User: How does this 63-residue minibinder sit on its target, the protein component of bacterial ribonuclease P?

Target: MKFLSPMGNRLPRHCRIVKKADFKQAFSKGITRKTKHLKAVIYPTGGEWSRIGLAVSRKVGNAVQRNRLKRRLREIFRLQRDLAPEVRDIIFIPRPGCAALAYETIADEAQSLIAIEIAQRSR

Starting binder: FRPERLAEYVELDGEGSASEVGEIMLSALAEKLREAGIESDEEELYRAYRAFMRFFFPDFPEE

Here is the predicted structure of the unmutated complex.
Amino acid sequence: MKFLSPMGNRLPRHCRIVKKADFKQAFSKGITRKTKHLKAVIYPTGGEWSRIGLAVSRKVGNAVQRNRLKRRLREIFRLQRDLAPEVRDIIFIPRPGCAALAYETIADEAQSLIAIEIAQRSR
Amino acid sequence: FRPERLAEYVELDGEGSASEVGEIMLSALAEKLREAGIESDEEELYRAYRAFMRFFFPDFPEE
């Protein structure tokens, strides 16, 4: 079976979290998961598309480094978003040291957060 | 206590709209407190806000 990729090389605007209410909902009700250099707030939405939000501390790097990191995370999300187990909002929160990582290391960590199961511990 | 100053420490995805991080985080905290039935005076709210912020952003300033 062939996988049909979305046309275009940019993350569509509707795949970005932009509304204040959507950030609020994720921070209020989302589940936090982390890797060594990234944290993610994850909230299943039941919507049509998974979306990326970015929350970047000024301690992560200077403006050039932060902007590059944001660009890299959007690209990783664009390429890997179909790995999510359900439609979810994901807010990435990079930690200090993340901006200095090789792209592939960032991609591995972000991919694991995109794909992570957040099912509760139940029966 | 001035939540608008949070933009000096954290940026939300900044394509023209992320400057309101402080309002968003305070509103999210208020929702959590409301759901828990917790009333807070100004100093209690400030402490809760800092704890909330440090949960998501561990390098958020302690003062």

Model: The binder's strand and flanking residues pair with the target backbone at L54, V56 and R58, while binder E11 and D13 form salt bridges to a basic helix. Binder helix 2 lies along target K20 to S28, and binder L12, M25, A28 and F56 gather around target F27. All structures, and all verdicts on binding, are computed rather than measured. Each mutant is compared with the parent, the best design so far.

User: What does I24→Q do?

Model: It is predicted to be damaging. I24, in binder helix 2, rests against target K20, F23 and K24, whereas glutamine only grazes that helix. A polar amide probably covers this nonpolar patch poorly.

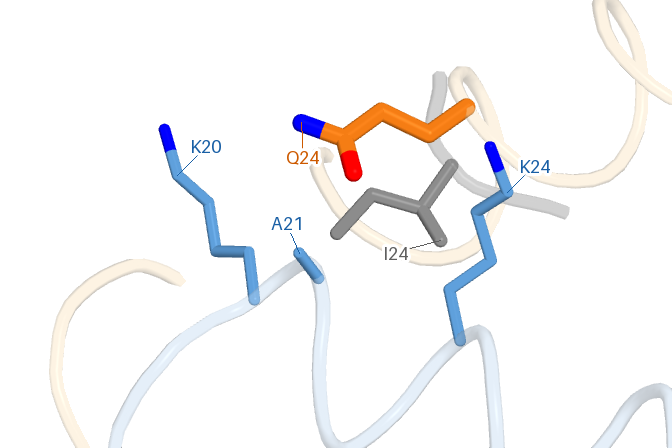
I24→Q near target K20, A21 and K24, with the old binder laid onto the new pose, the old side chain gray, the new orange and target residues blue. Dashes in these pictures mark polar contacts in a single prediction; only those that persist from model to model count as bonds in the text.

User: And D13→L?

Model: This mutant comes out far behind in the prediction. The binder's loop aspartate pairs with the backbone of target L54 and forms a salt bridge with target R74. With leucine, no reliable pose emerges, possibly because the charge is gone.

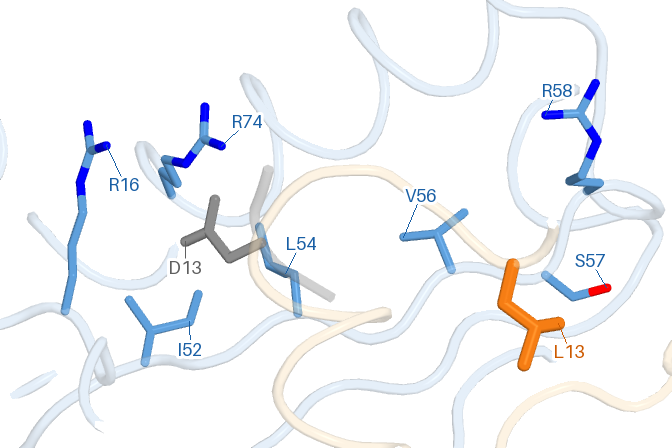
D13→L laid onto the parent's pose, near target R16, L54 and R74.

User: What about K32→R?

Model: It is predicted to be neutral, so lysine stays. Both side chains reach from helix 2 to hydrogen-bond with the backbone of target S28. Arginine also bonds to that of target F27, without evident benefit.

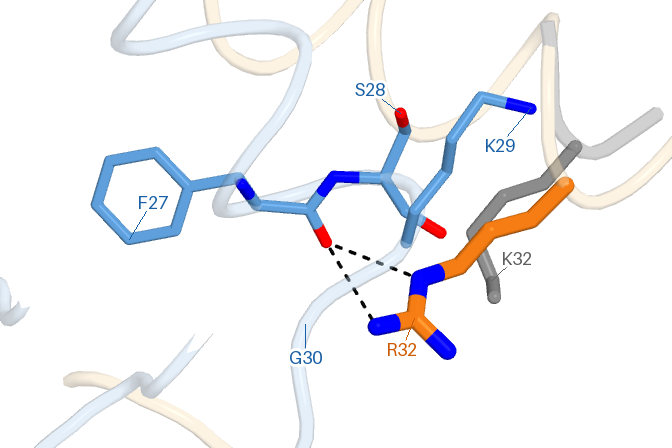
K32→R beside target F27 and S28.

User: E11→K together with F56→D?

Model: The pair is predicted to be severely damaging. In the parent, E11 forms salt bridges with target R66 and K70, and F56 nestles against target F27, V41 and I93. The mutant cannot be placed with confidence. Charge reversal, a carboxylate in a hydrophobic patch, or both could be responsible.

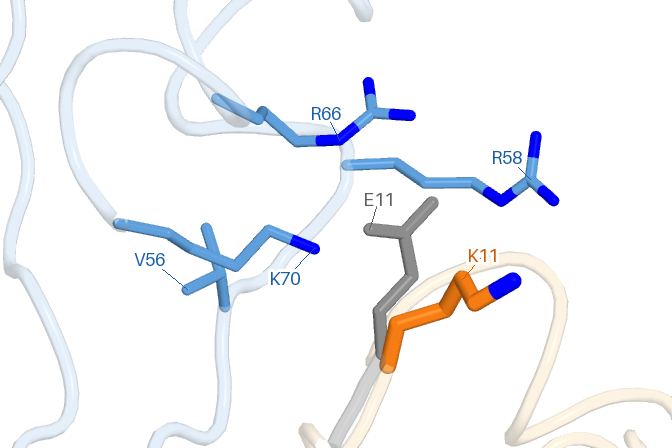
E11→K with target V56, R58, R66 and K70.

User: How does F52→L fare?

Model: It is expected to reduce affinity. F52, in binder helix 3, only brushes target F27. Leucine makes no lasting contact, and binder L12 also loses F27, suggesting that the larger ring supports nearby packing.

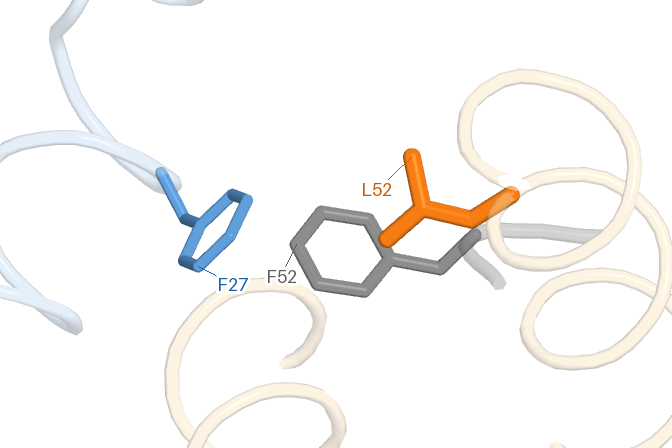
F52→L beside target F27.

User: And E11→R?

Model: It is predicted to be tolerated, and the parent stands. The strand's backbone bond to target V56 survives, while the salt bridges to target R66 and K70 go. They seem dispensable, which casts suspicion on F56→D in the earlier pair.

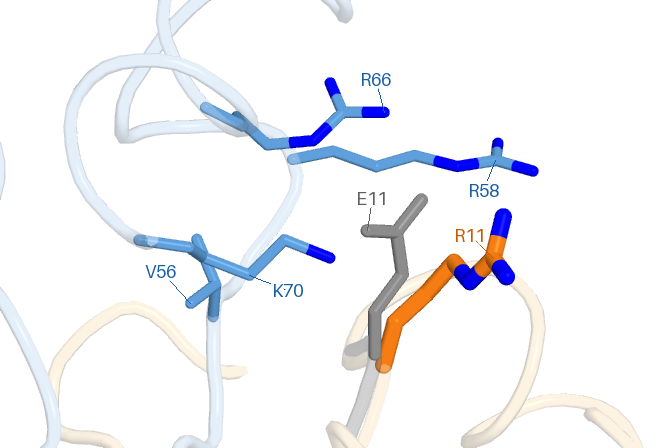
E11→R with target V56, R66 and K70.

User: What happens with D13→V?

Model: It comes out behind in the prediction. Valine keeps the backbone bond to target L54 and touches target K70, but cannot form the salt bridge to R74. As with leucine, the missing charge is a likely cause.

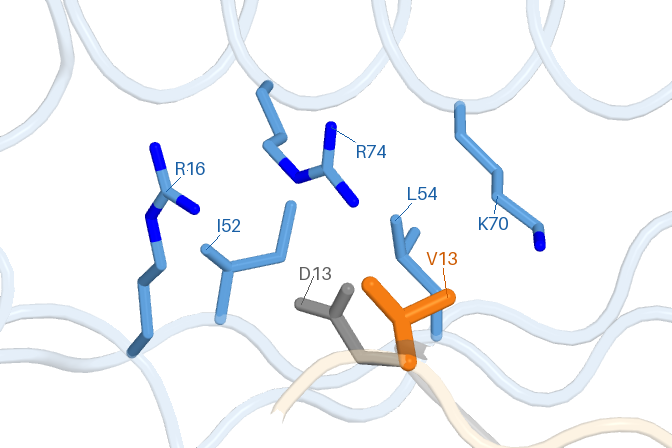
D13→V among target L54, K70 and R74.

User: A7→S with G16→Y?

Model: The pair is predicted to be beneficial, and this mutant becomes the parent. In helix 1, serine gives up alanine's faint contact with target R58. In the loop, where glycine had no steady partner, tyrosine lies against target V18, K20 and F23 and hydrogen-bonds to the V18 and K20 backbone. That plausibly explains the gain, though neither mutation is assessed alone.

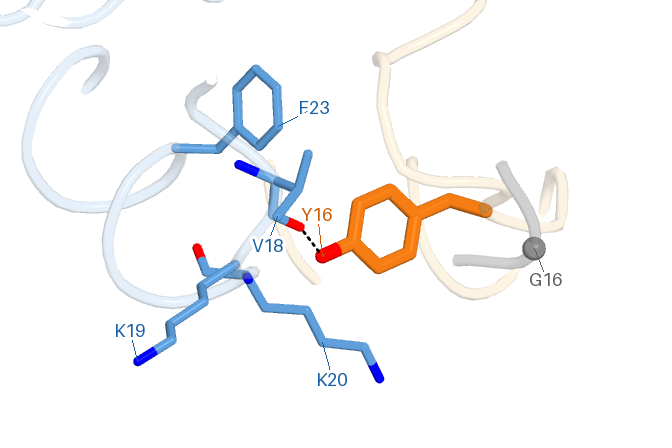
G16→Y near target V18, K20 and F23, with the old binder laid onto the new pose.

User: A28→I with D59→Y?

Model: Together they are predicted to be deleterious. Isoleucine touches target K24, F27 and S28, as alanine does, and the loop tyrosine extends its reach from target K59 to S57, V60 and P96. However, binder Y9 loses its backbone bond to target R58. Either mutation could be responsible.

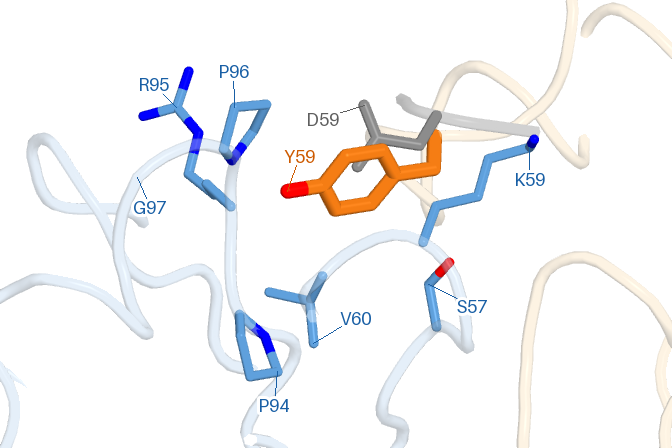
D59→Y with target S57, K59, V60 and P96.

User: What does F60→L do?

Model: It is expected to enhance affinity and is carried forward. Neither residue at this loop position steadily touches the target. Elsewhere, binder D13 gains a salt bridge to target K70 and binder S7 a backbone bond to target R58, while binder Y16 loses hydrogen bonds. These mixed shifts do not clearly explain the gain.

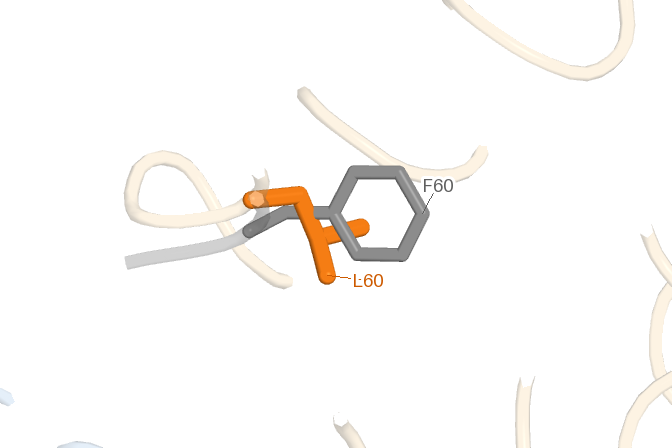
F60→L, with no target residue near enough to draw.

User: And K32→D?

Model: It is predicted to be highly deleterious. Lysine donates a hydrogen bond to the backbone of target S28, whereas the mutant has no dependable pose. Since arginine is tolerated, this end of the target helix probably prefers a long, positive donor.

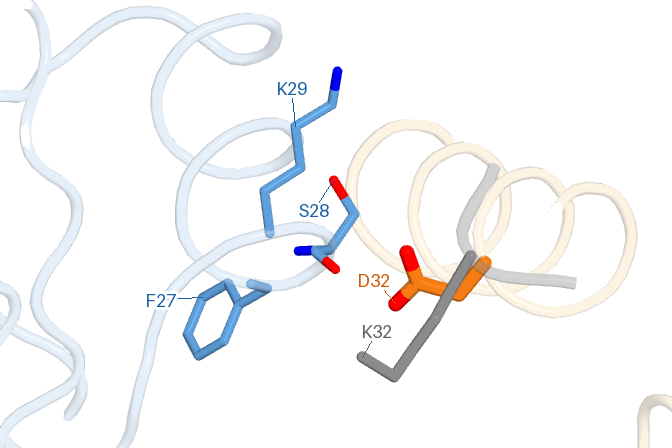
K32→D laid onto the parent's pose, near target F27, S28 and K29.

User: I24→V with P58→V?

Model: They come out far behind in the prediction. The shorter residue 24 keeps target K20 but trades F23 for K24, and binder F52 loses target F27. Loop residue 58 only skims target K39 either way. Poorer packing or the loss of proline's rigidity might be the cause.

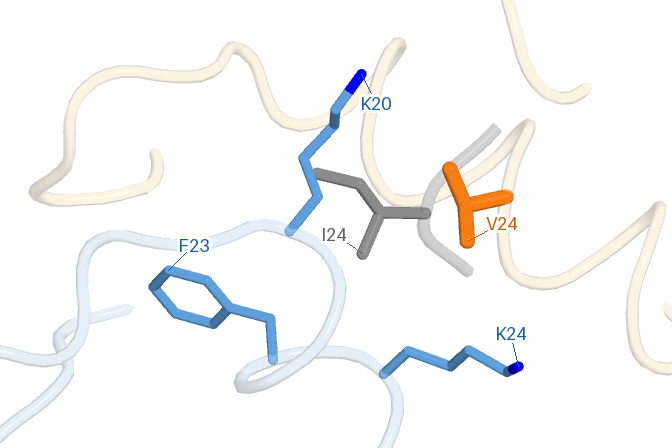
I24→V against target K20, F23 and K24.

User: How about A28→V?

Model: It is expected to reduce affinity sharply. Valine retains alanine's contacts with target K24, F27 and S28, but binder I24 loses target F23, and binder E35 its salt bridge to target K29. The branched side chain may nudge the closely fitted helices out of alignment.

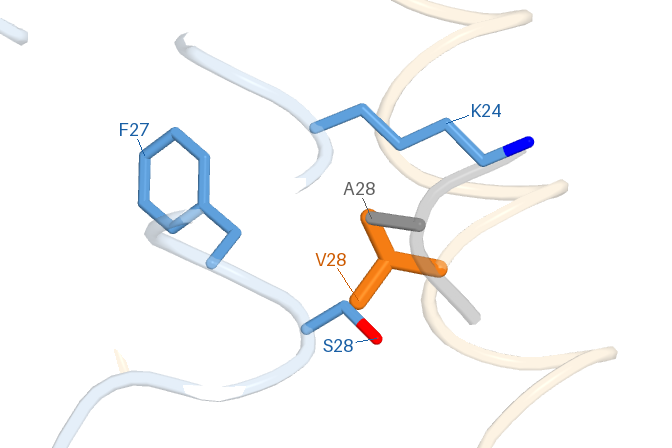
A28→V against target K24, F27 and S28.

User: And D13→E?

Model: It is predicted to be neutral, so aspartate stays. Glutamate loses target L54 and R16 but keeps the salt bridges to K70 and R74, supporting the idea that negative charge matters most here.

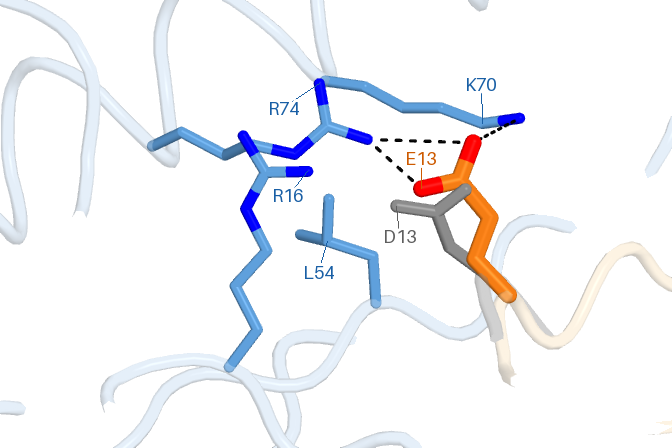
D13→E among target R16, L54, K70 and R74.

User: E23→W with F56→W?

Model: This pair is predicted to be very damaging. Residue 23, in binder helix 2, loses its slight contact with target K20. Binder W56 still meets target F27, V41 and I93, but binder F52 loses target F27. Crowding by the larger ring is plausible, though the mutations are not separated.

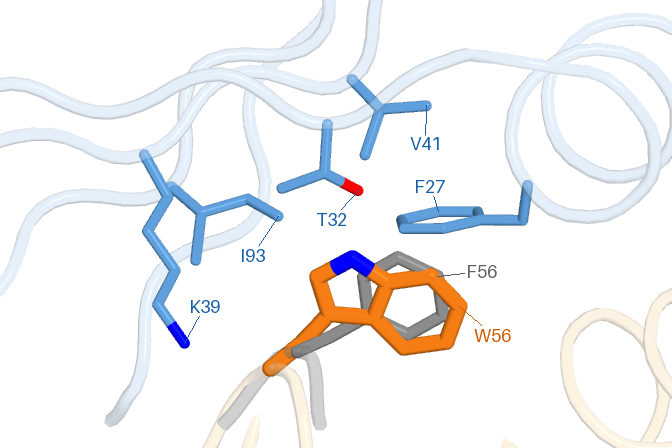
F56→W with target F27, V41 and I93.

User: What about E8→K?

Model: It is predicted to be strongly advantageous and joins the parent. Glutamate, in helix 1, scarcely reaches target R58, while lysine makes a backbone hydrogen bond with it, and binder Y9 gains contact with target K59. That bond also appears in mutants that bring no gain, so it is an incomplete explanation.

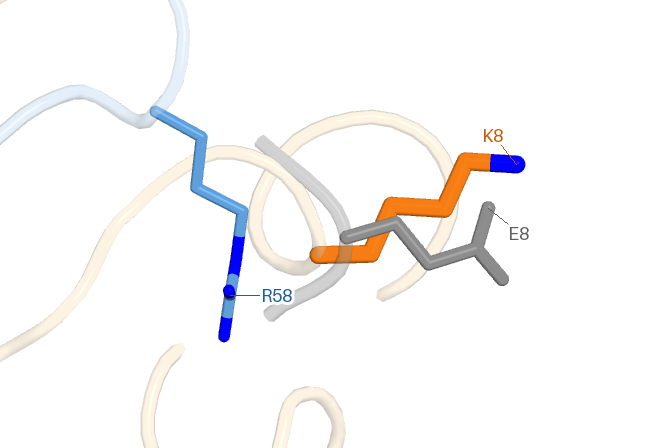
E8→K beside target R58.

User: And E23→A?

Model: It is predicted to be tolerated, leaving the parent unchanged. In this parent E23 forms a salt bridge with target K20, and alanine makes no steady contact. The bridge appears expendable, hinting that F56→W hurt the earlier pair, although alanine is a poor stand-in for tryptophan.

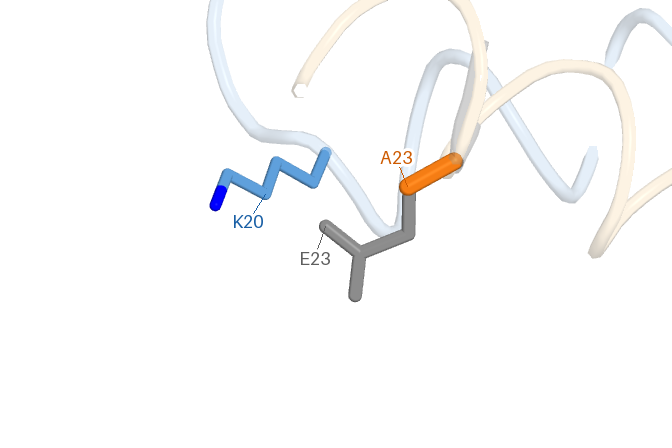
E23→A beside target K20.

User: What does M25→E do?

Model: It comes out far behind in the prediction. Methionine reaches from helix 2 onto target F27, and with glutamate no trustworthy pose is found. Burying a charge against that ring is probably costly.

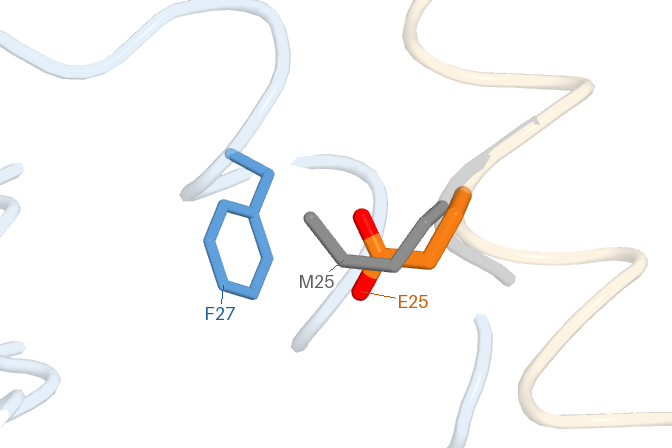
M25→E beside target F27.

User: And A28→R?

Model: It is expected to reduce affinity greatly. Alanine's snug fit against target K24, F27 and S28 gives way to a positive charge near K24, and binder L12 loses target F27. Bulk and repulsion probably both contribute.

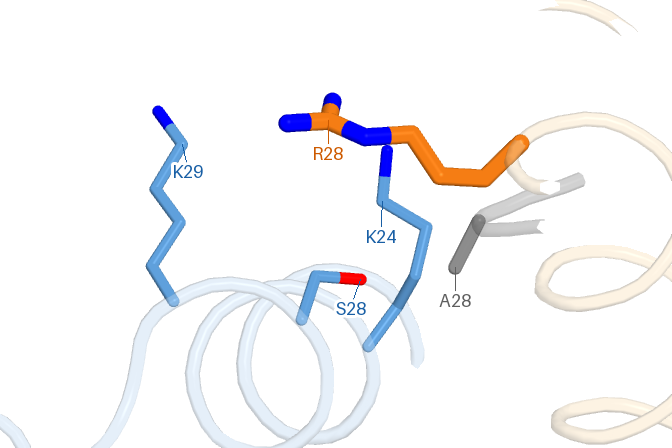
A28→R near target K24, S28 and K29, with the old binder laid onto the new pose.

User: Which design is best overall?

Model: The one carrying A7→S, E8→K, G16→Y and F60→L comes out far ahead of the start in the prediction, with a confidently modelled interface.

Final binder: FRPERLSKYVELDGEYSASEVGEIMLSALAEKLREAGIESDEEELYRAYRAFMRFFFPDLPEE

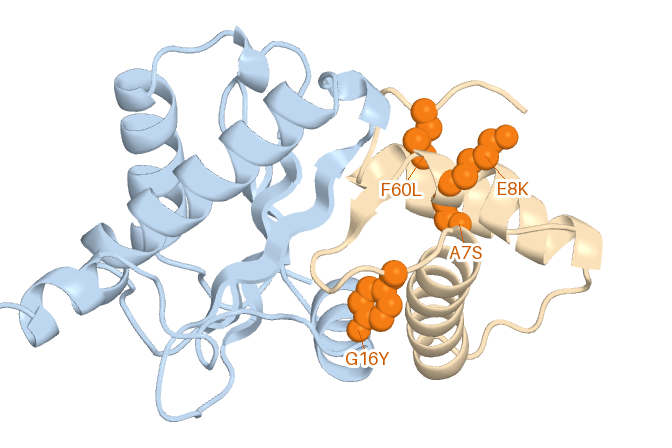
The final complex, with the target pale blue, the binder pale orange and side chains that differ from the start as orange spheres.

User: What does this target want from a binder?

Model: The predictions favor backbone pairing along target L54 to R58, and hydrophobic cover for target F23 and F27 from binder L12, I24, M25, F52 and F56. On the binder, they prefer an acid at 13, a small alanine at 28 and lysine or arginine at 32. They also favor lysine at 8, leucine at 60 and tyrosine at 16, the last assessed only alongside serine at 7. The salt bridges from binder 11 and 23 appear optional. The predictions argue against polar replacements at 24 or 25, hydrophobic residues at 13, extra bulk at 28, an acid at 32 and, less certainly, charge or a larger ring at 56.